Tuning a minibinder against a Fis family transcriptional regulator

A lone tyrosine stands out on the target, a Fis family transcriptional regulator, in a largely helical site that also holds leucines, alanines and polar side chains. The binder was a minibinder of 66 residues. Every structure here, and every gain, loss or tie, was estimated by computation rather than measured.

Target sequence: MSSKSRVHKPGRTAMSPLLRSLTQSRTAHAPVTQTMLLQAYAALDAFRRGHGARILHTTLSRHLLVSQELVHAGRGADARADIESAHAAMVRLDVRERQTGRWSLEDDDYASLCAALAIFDGQLSAASLSELASAEAKMIEGLMRSARLRALVEAAV

Starting binder: MIEKYVKLQIELYKEILKSKDLDKLLEKSIKKAIKIVEKNPEIFAKIFKDESLEFLKVIYEIYKKS

Predicted structure:
């Protein structure tokens, strides 16, 4: 699980929808979850077409990290390998863009991401907004830890 | 303010729905999102104003060119 230098720019300057929803009633569940799912499907379809942007990659990667945290919390534990394959697909997509300037997604990686988004859909349907906010907080904490570790390694070299 | 933001969001969703070869899961998700935004406009304006709109504009520009 390797996020790029974009890990150094978490959503601190643009508060995530989940963090903003912490004080909302249950009526925020469908707006939050359906927006997250739409964002994931839209980003994936754009990448399938050979079109993309960094914000799409960052958003989809973070949603998949929330999905991974939900697995750790027991939501979709049977699907851990599928979600790991999707993260690997996102890493390959990022590496290709950095090397070639193009957002190209191989057919097998597209299939892996489709499988992971089906799992994410089920997780979003089953999880409470509190569980989702907790998963996002853990995801952000992990991103901050990784950024700190990379900075320490870079300083030692 | 809320009404303008919600109208813009719905307009962008509808323009994306006009795209050629739109993914079937995305199409379904957008149709759901329109219904939810229409039922919950103030929540959308509070939670998703800047981040959701920026993302959606990028998606719209991609599909507009298709």
């Amino acid at each position: 699980m390797s996020s790029k230098s974009r890990v150094h720019k978490p959503g601190r300057t643009a508060m995530s929808p989940l963090l903003r929803s912490l004080t909302q009633s249950r009526t925020a569940h469908a707006p939050v979850t359906q927006t997250m799912l739409l964002q994931a499907y839209a980003a994936l379809d754009a990448f399938r077409r050979g079109h993309g942007a960094r914000i799409l990659h960052t958003t989809l990667s973070r949603h998949l990290l929330v999905s991974q945290e939900l697995v750790h919390a027991g939501r979709g534990a049977d699907a851990r390998a599928d979600i790991e394959s999707a993260h690997a697909a996102m890493v390959r997509l990022d590496v290709r863009e950095r090397q070639t300037g193009r957002w190209s997604l191989e057919d097998d990686d597209y299939a892996s991401l489709c499988a992971a988004l089906a799992i994410f859909d089920g997780q979003l349907s089953a999880a409470s907004l509190s569980e989702l906010a907790s998963a996002e907080a853990k995801m952000i904490e992990g991103l901050m830890r990784s950024a700190r570790l990379r900075a320490l390694v870079e300083a030692a070299v | 303010m809320i009404e303008k933001y919600v109208k813009l969001q719905i307009e962008l969703y509808k323009e994306i729905l006009k795209s050629k070869d739109l993914d079937k899961l995305l199409e379904k998700s957008i149709k759901k999102a329109i219904k939810i935004v229409e039922k919950n406009p103030e929540i959308f304006a509070k939670i998703f104003k800047d981040e959701s709109l920026e993302f959606l504009k990028v998606i719209y520009e991609i599909y507009k060119k298709s």

At the start, the binder's second helix lay along target Q34, L38 and Y41, while its third ran from target P31 past L56 to D45 and R49. Each variant was built on the best design so far and compared with it. Substitutions always refer to binder positions.

1. A to E at position 33, in helix 2, was predicted to boost binding. The alanine had only grazed target L38, whereas glutamate packed against L38 and T35 and hydrogen-bonded to T35. Its length and polar tip probably suited this mixed patch. Binder S29 also gained a hydrogen bond to target Q34, although those from binder K20 and D23 to target R49 and Y110 were lost. The substitution was kept.

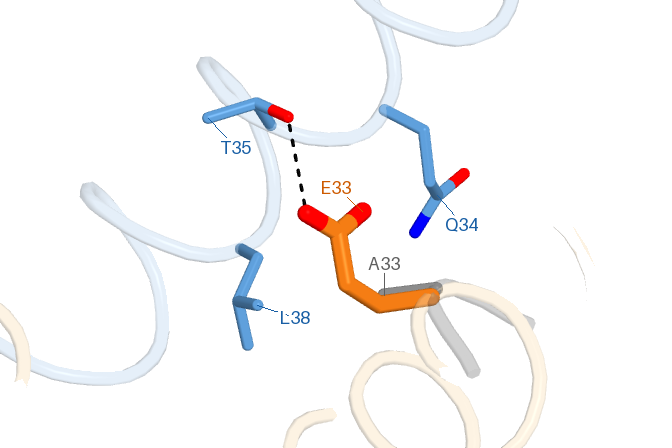
A to E at position 33, with the old side chain gray, the new one orange, and target Q34, T35 and L38 blue. Dashes in these pictures mark polar contacts in a single prediction; the text goes by what most predictions agree on, which may be fewer bonds.

2. With E to L at position 33, F to I at position 48 and I to L at position 59, predicted binding was much weaker. Binder L33 touched target Q34 and L38 but could not hydrogen-bond to T35. In helix 3, residue 48 lost target P31 and V32, and residue 59 lost L56. The missing hydrogen bond was a plausible cause, though not isolated, and the variant was dropped.

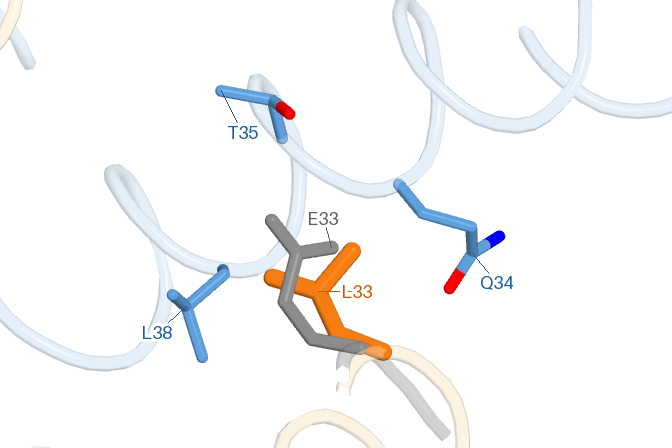
E to L at position 33, with target Q34, T35 and L38.

3. D to F at position 21 and E to L at position 54 were together expected to reduce affinity. Loop residue 21 kept its backbone hydrogen bond to target R49, and residue 54 in helix 3 still rested on target I55, while binder I62 lost target A46. Trading two charges for greasy side chains apparently bought no new partners. Neither was retained.

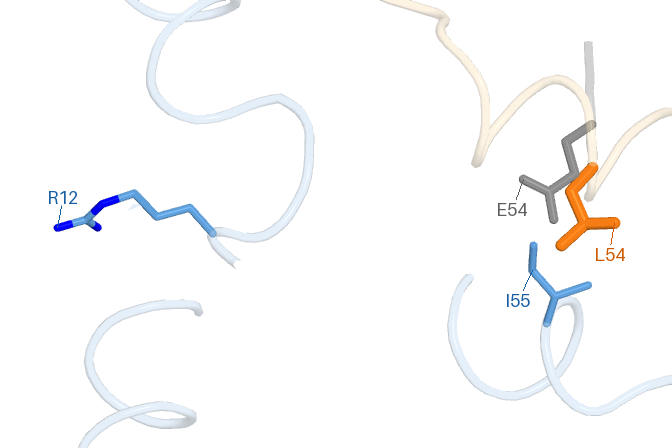
E to L at position 54, with target R12 and I55.

4. After S to N at position 19 and D to P at position 23, both in the loop before helix 2, predicted affinity rose. Binder D23 had sat close to target D45, another negative charge, and proline preserved the packing while presumably relieving the repulsion. Binder N19 only brushed target R49, but its contribution could not be excluded. Both were carried forward.

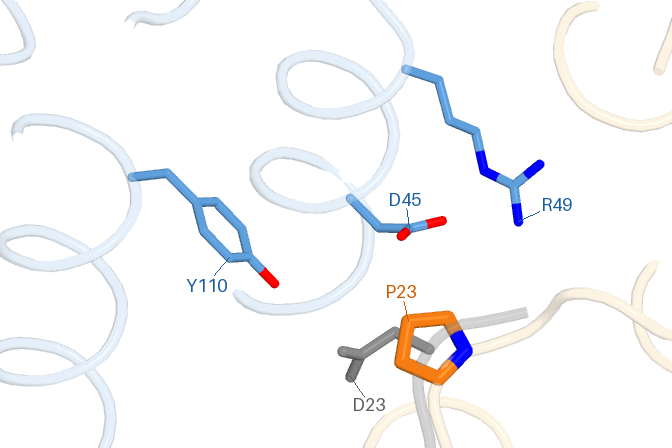
D to P at position 23, with target D45, R49 and Y110.

5. S to L at position 29, F to P at position 48 and E to L at position 51 left predicted binding about the same. In helix 2, L29 exchanged a side-chain hydrogen bond to target Q34 for packing on L38. In helix 3, P48 lost target T35, and L51 scarcely reached target Q39. Gains and losses may have cancelled, and the variant was set aside.

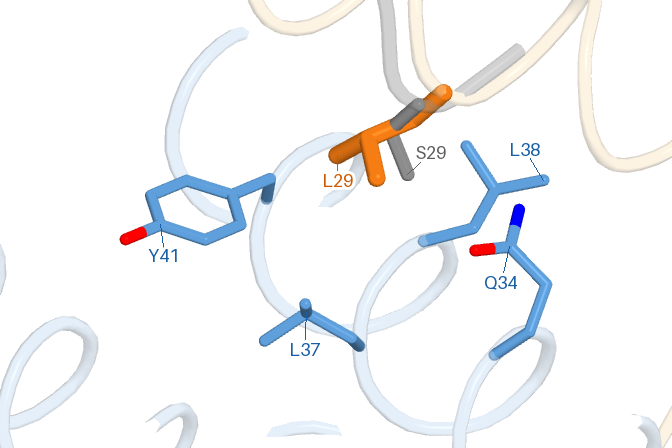
S to L at position 29, with target Q34, L37, L38 and Y41.

6. L to I at position 25, S to L at position 29 and V to I at position 37, all in helix 2, were expected to enhance affinity. Binder I25 settled against target Y41, which the leucine had hardly reached. Binder L29 lost serine's side-chain bond to target Q34 but kept the backbone one and covered L37, L38 and Y41. Binder residue 37 made no lasting target contact in either form. Better burial of this hydrophobic patch was the likely reason, and all three were kept.

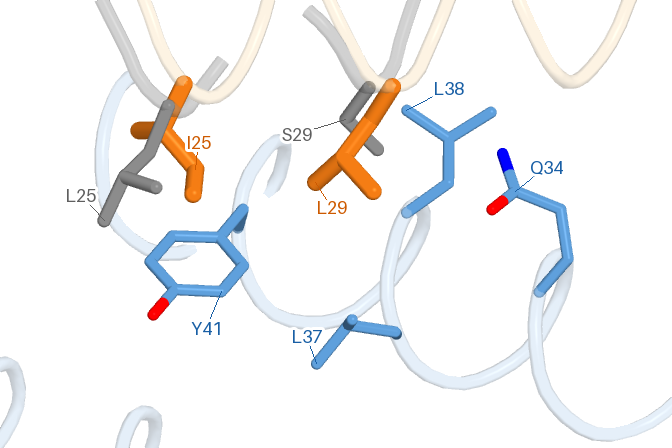
S to L at position 29 and L to I at position 25, with target Q34, L37, L38 and Y41.

7. Y to K at position 63, late in helix 3, was predicted to diminish binding sharply. The tyrosine had hydrogen-bonded to target D45 and lain against R49. Lysine might in principle pair with an aspartate, but it lacks the ring and would bring positive charge near the arginine. That explanation remained tentative because the variant could not be placed reliably on the target. Tyrosine stayed.

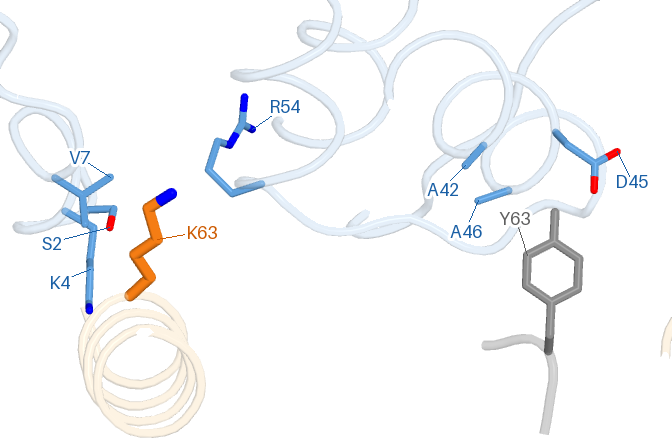
Y to K at position 63, laid onto the earlier design's pose, with target S2, K4, V7, A42, D45, A46 and R54.

8. With N to E at position 19, L to S at position 22 and I to W at position 62, predicted affinity fell steeply. The two loop residues had only skimmed target R49. In helix 3, W62 kept target H51 but lost A46, and binder I43 and F44 came off target P31. The bulky ring may have unseated the helix, though the loop substitutions could also have mattered. All were discarded.

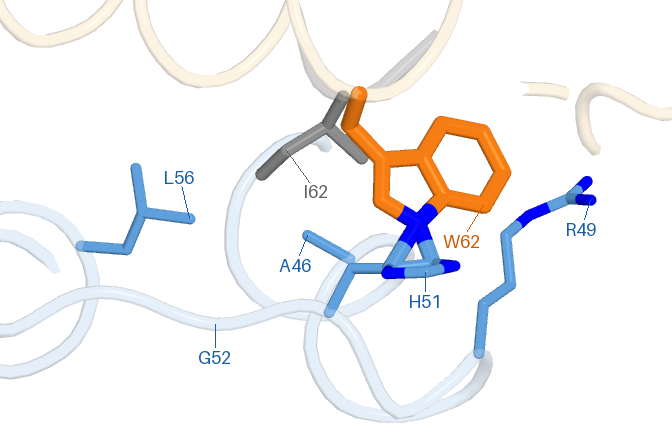
I to W at position 62, with target A46, R49, H51, G52 and L56.

9. E to Q at position 33, I to L at position 47 and I to V at position 59 gave a variant comparable by the score. Binder Q33 preserved the hydrogen bonds that glutamate by then made to target Q34 and T35, suggesting that charge was not essential. In helix 3, residue 47 moved from target P17 and S21 to L18 and L22, and V59 kept target A42 but lost L56. None was adopted.

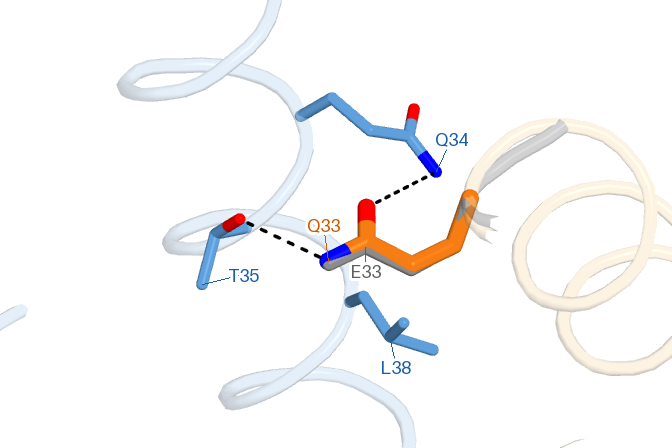
E to Q at position 33, with target Q34, T35 and L38.

10. S to T at position 66, the binder's last residue, made little difference to predicted affinity. Serine had only brushed target R49, while threonine hydrogen-bonded to it and touched H51. Contacts at a flexible chain end may be worth little. Serine remained.

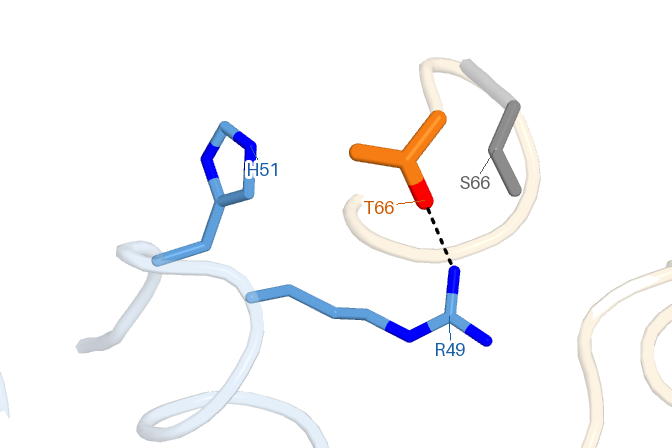
S to T at position 66, with target R49 and H51.

11. E to D at position 33, I to M at position 59 and I to K at position 62 made predicted binding far weaker. The shorter D33 held its hydrogen bond to target T35 but lost the one to Q34, while binder M59 kept the same partners. Binder K62 bonded to the backbone of target G52 but left A46, and binder Y63 lost target R49. Disruption at either end of the interface could have been responsible. The variant was rejected.

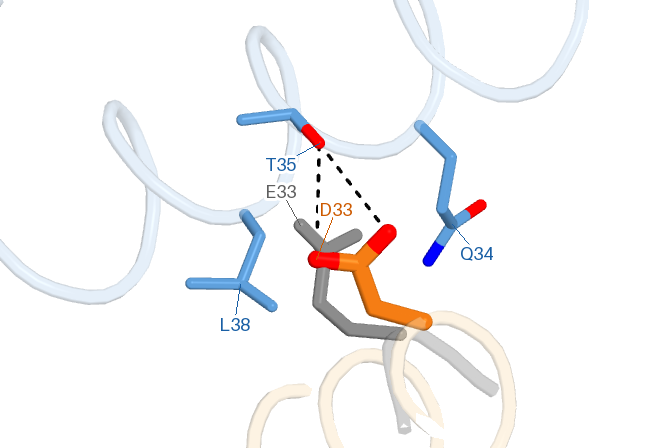
E to D at position 33, with target Q34, T35 and L38.

12. I to F at position 43, early in helix 3, was predicted to leave binding essentially unchanged. The ring kept target P31 and additionally reached L22, but extra packing at this edge seemed to add little. Isoleucine stayed.

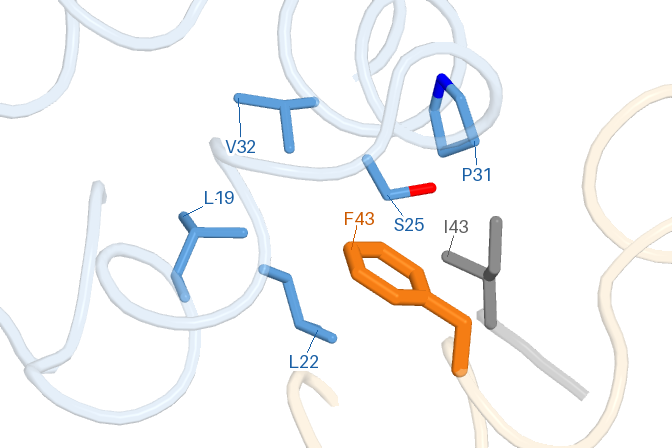
I to F at position 43, with target L19, L22, S25, P31 and V32.

13. With D to N at position 21 and I to V at position 47, predicted affinity held steady. Binder N21 maintained the backbone hydrogen bond to target R49, and the smaller V47 exchanged target P17 and S21 for R20. Neither conservative substitution was taken forward.

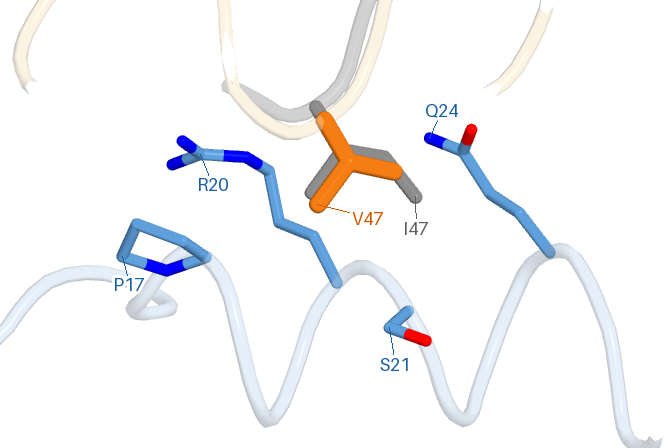
I to V at position 47, with target P17, R20, S21 and Q24.

14. I to V at position 47 alone was roughly equal by the score. Here valine gave up target P17 and S21 without finding a stable replacement, which implied that those contacts contributed little. The best design so far kept isoleucine.

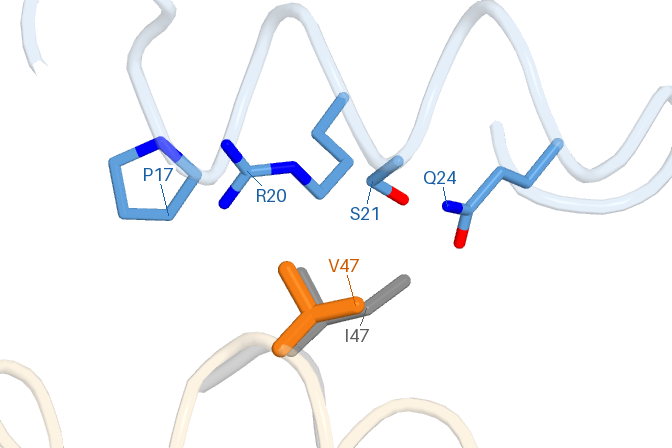
I to V at position 47, shown with target P17, R20, S21 and Q24.

15. D to N at position 21 alone had no appreciable effect on predicted binding. The hydrogen bond to target R49 persisted, and because it involved the backbone, the side chain's charge probably mattered little. Aspartate was retained.

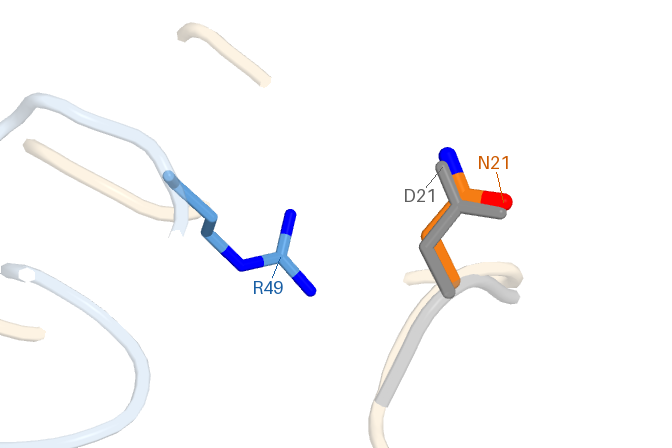
D to N at position 21, with target R49.

16. I to L at position 30, F to A at position 48 and F to L at position 55 were expected to reduce affinity greatly. In helix 3, F55 had spanned target Q39, A42, A43, L56 and T59, whereas leucine reached Q39, I55 and T59. Binder A48 lost target P17 and T35. Although L30 in helix 2 sat more closely against target L38, the binder as a whole shifted. Removing two rings probably left helix 3 poorly supported, and the variant was dropped.

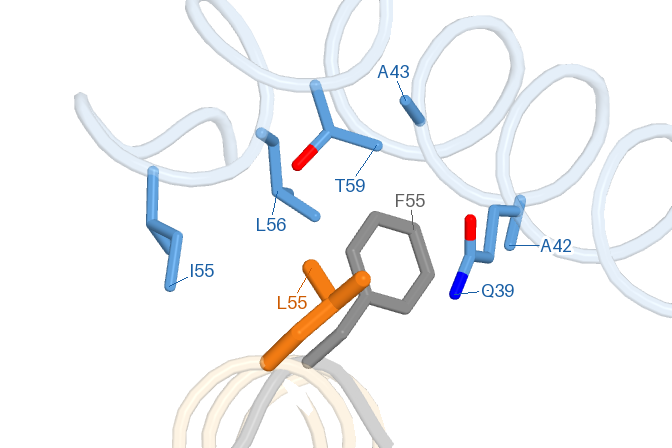
F to L at position 55, with target Q39, A42, A43, I55, L56 and T59.

The best design overall was variant 6, far superior to the start by the score and with a confidently predicted interface. It had acquired N19, P23, I25, L29, E33 and I37.

Final binder: MIEKYVKLQIELYKEILKNKDLPKILEKLIKKEIKIIEKNPEIFAKIFKDESLEFLKVIYEIYKKS

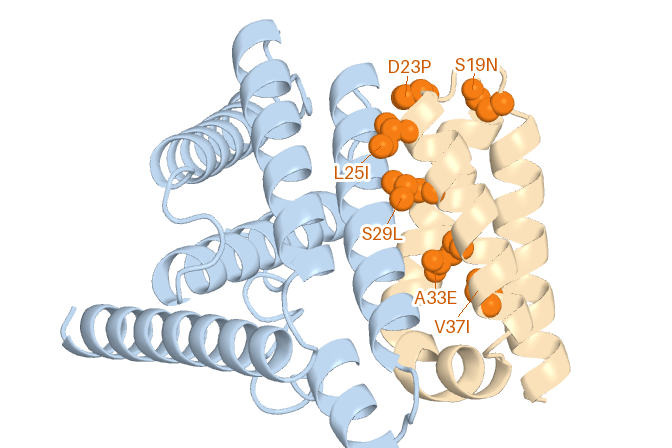
The final complex, with the target pale blue, the binder pale orange and side chains that differ from the start as orange spheres.

For this target, the predictions favored aliphatic side chains at binder positions 25 and 29 over the target's L37, L38 and Y41 patch. Position 33 suited a long hydrogen-bonding residue, E or apparently Q, reaching target Q34 and T35. In helix 3 they favored Y63 against target D45 and R49 and, on evidence from combined substitutions only, an aromatic F55 near target L56 and a compact hydrophobic I62 between target A46 and H51. The substitutions tried at binder positions 43, 47 and 66 mattered little. The likely things to avoid were an acid at position 23 beside target D45, a short or nonpolar residue at 33, greasy replacements at 21 and 54 together, bulk or charge at 62, and lysine at 63.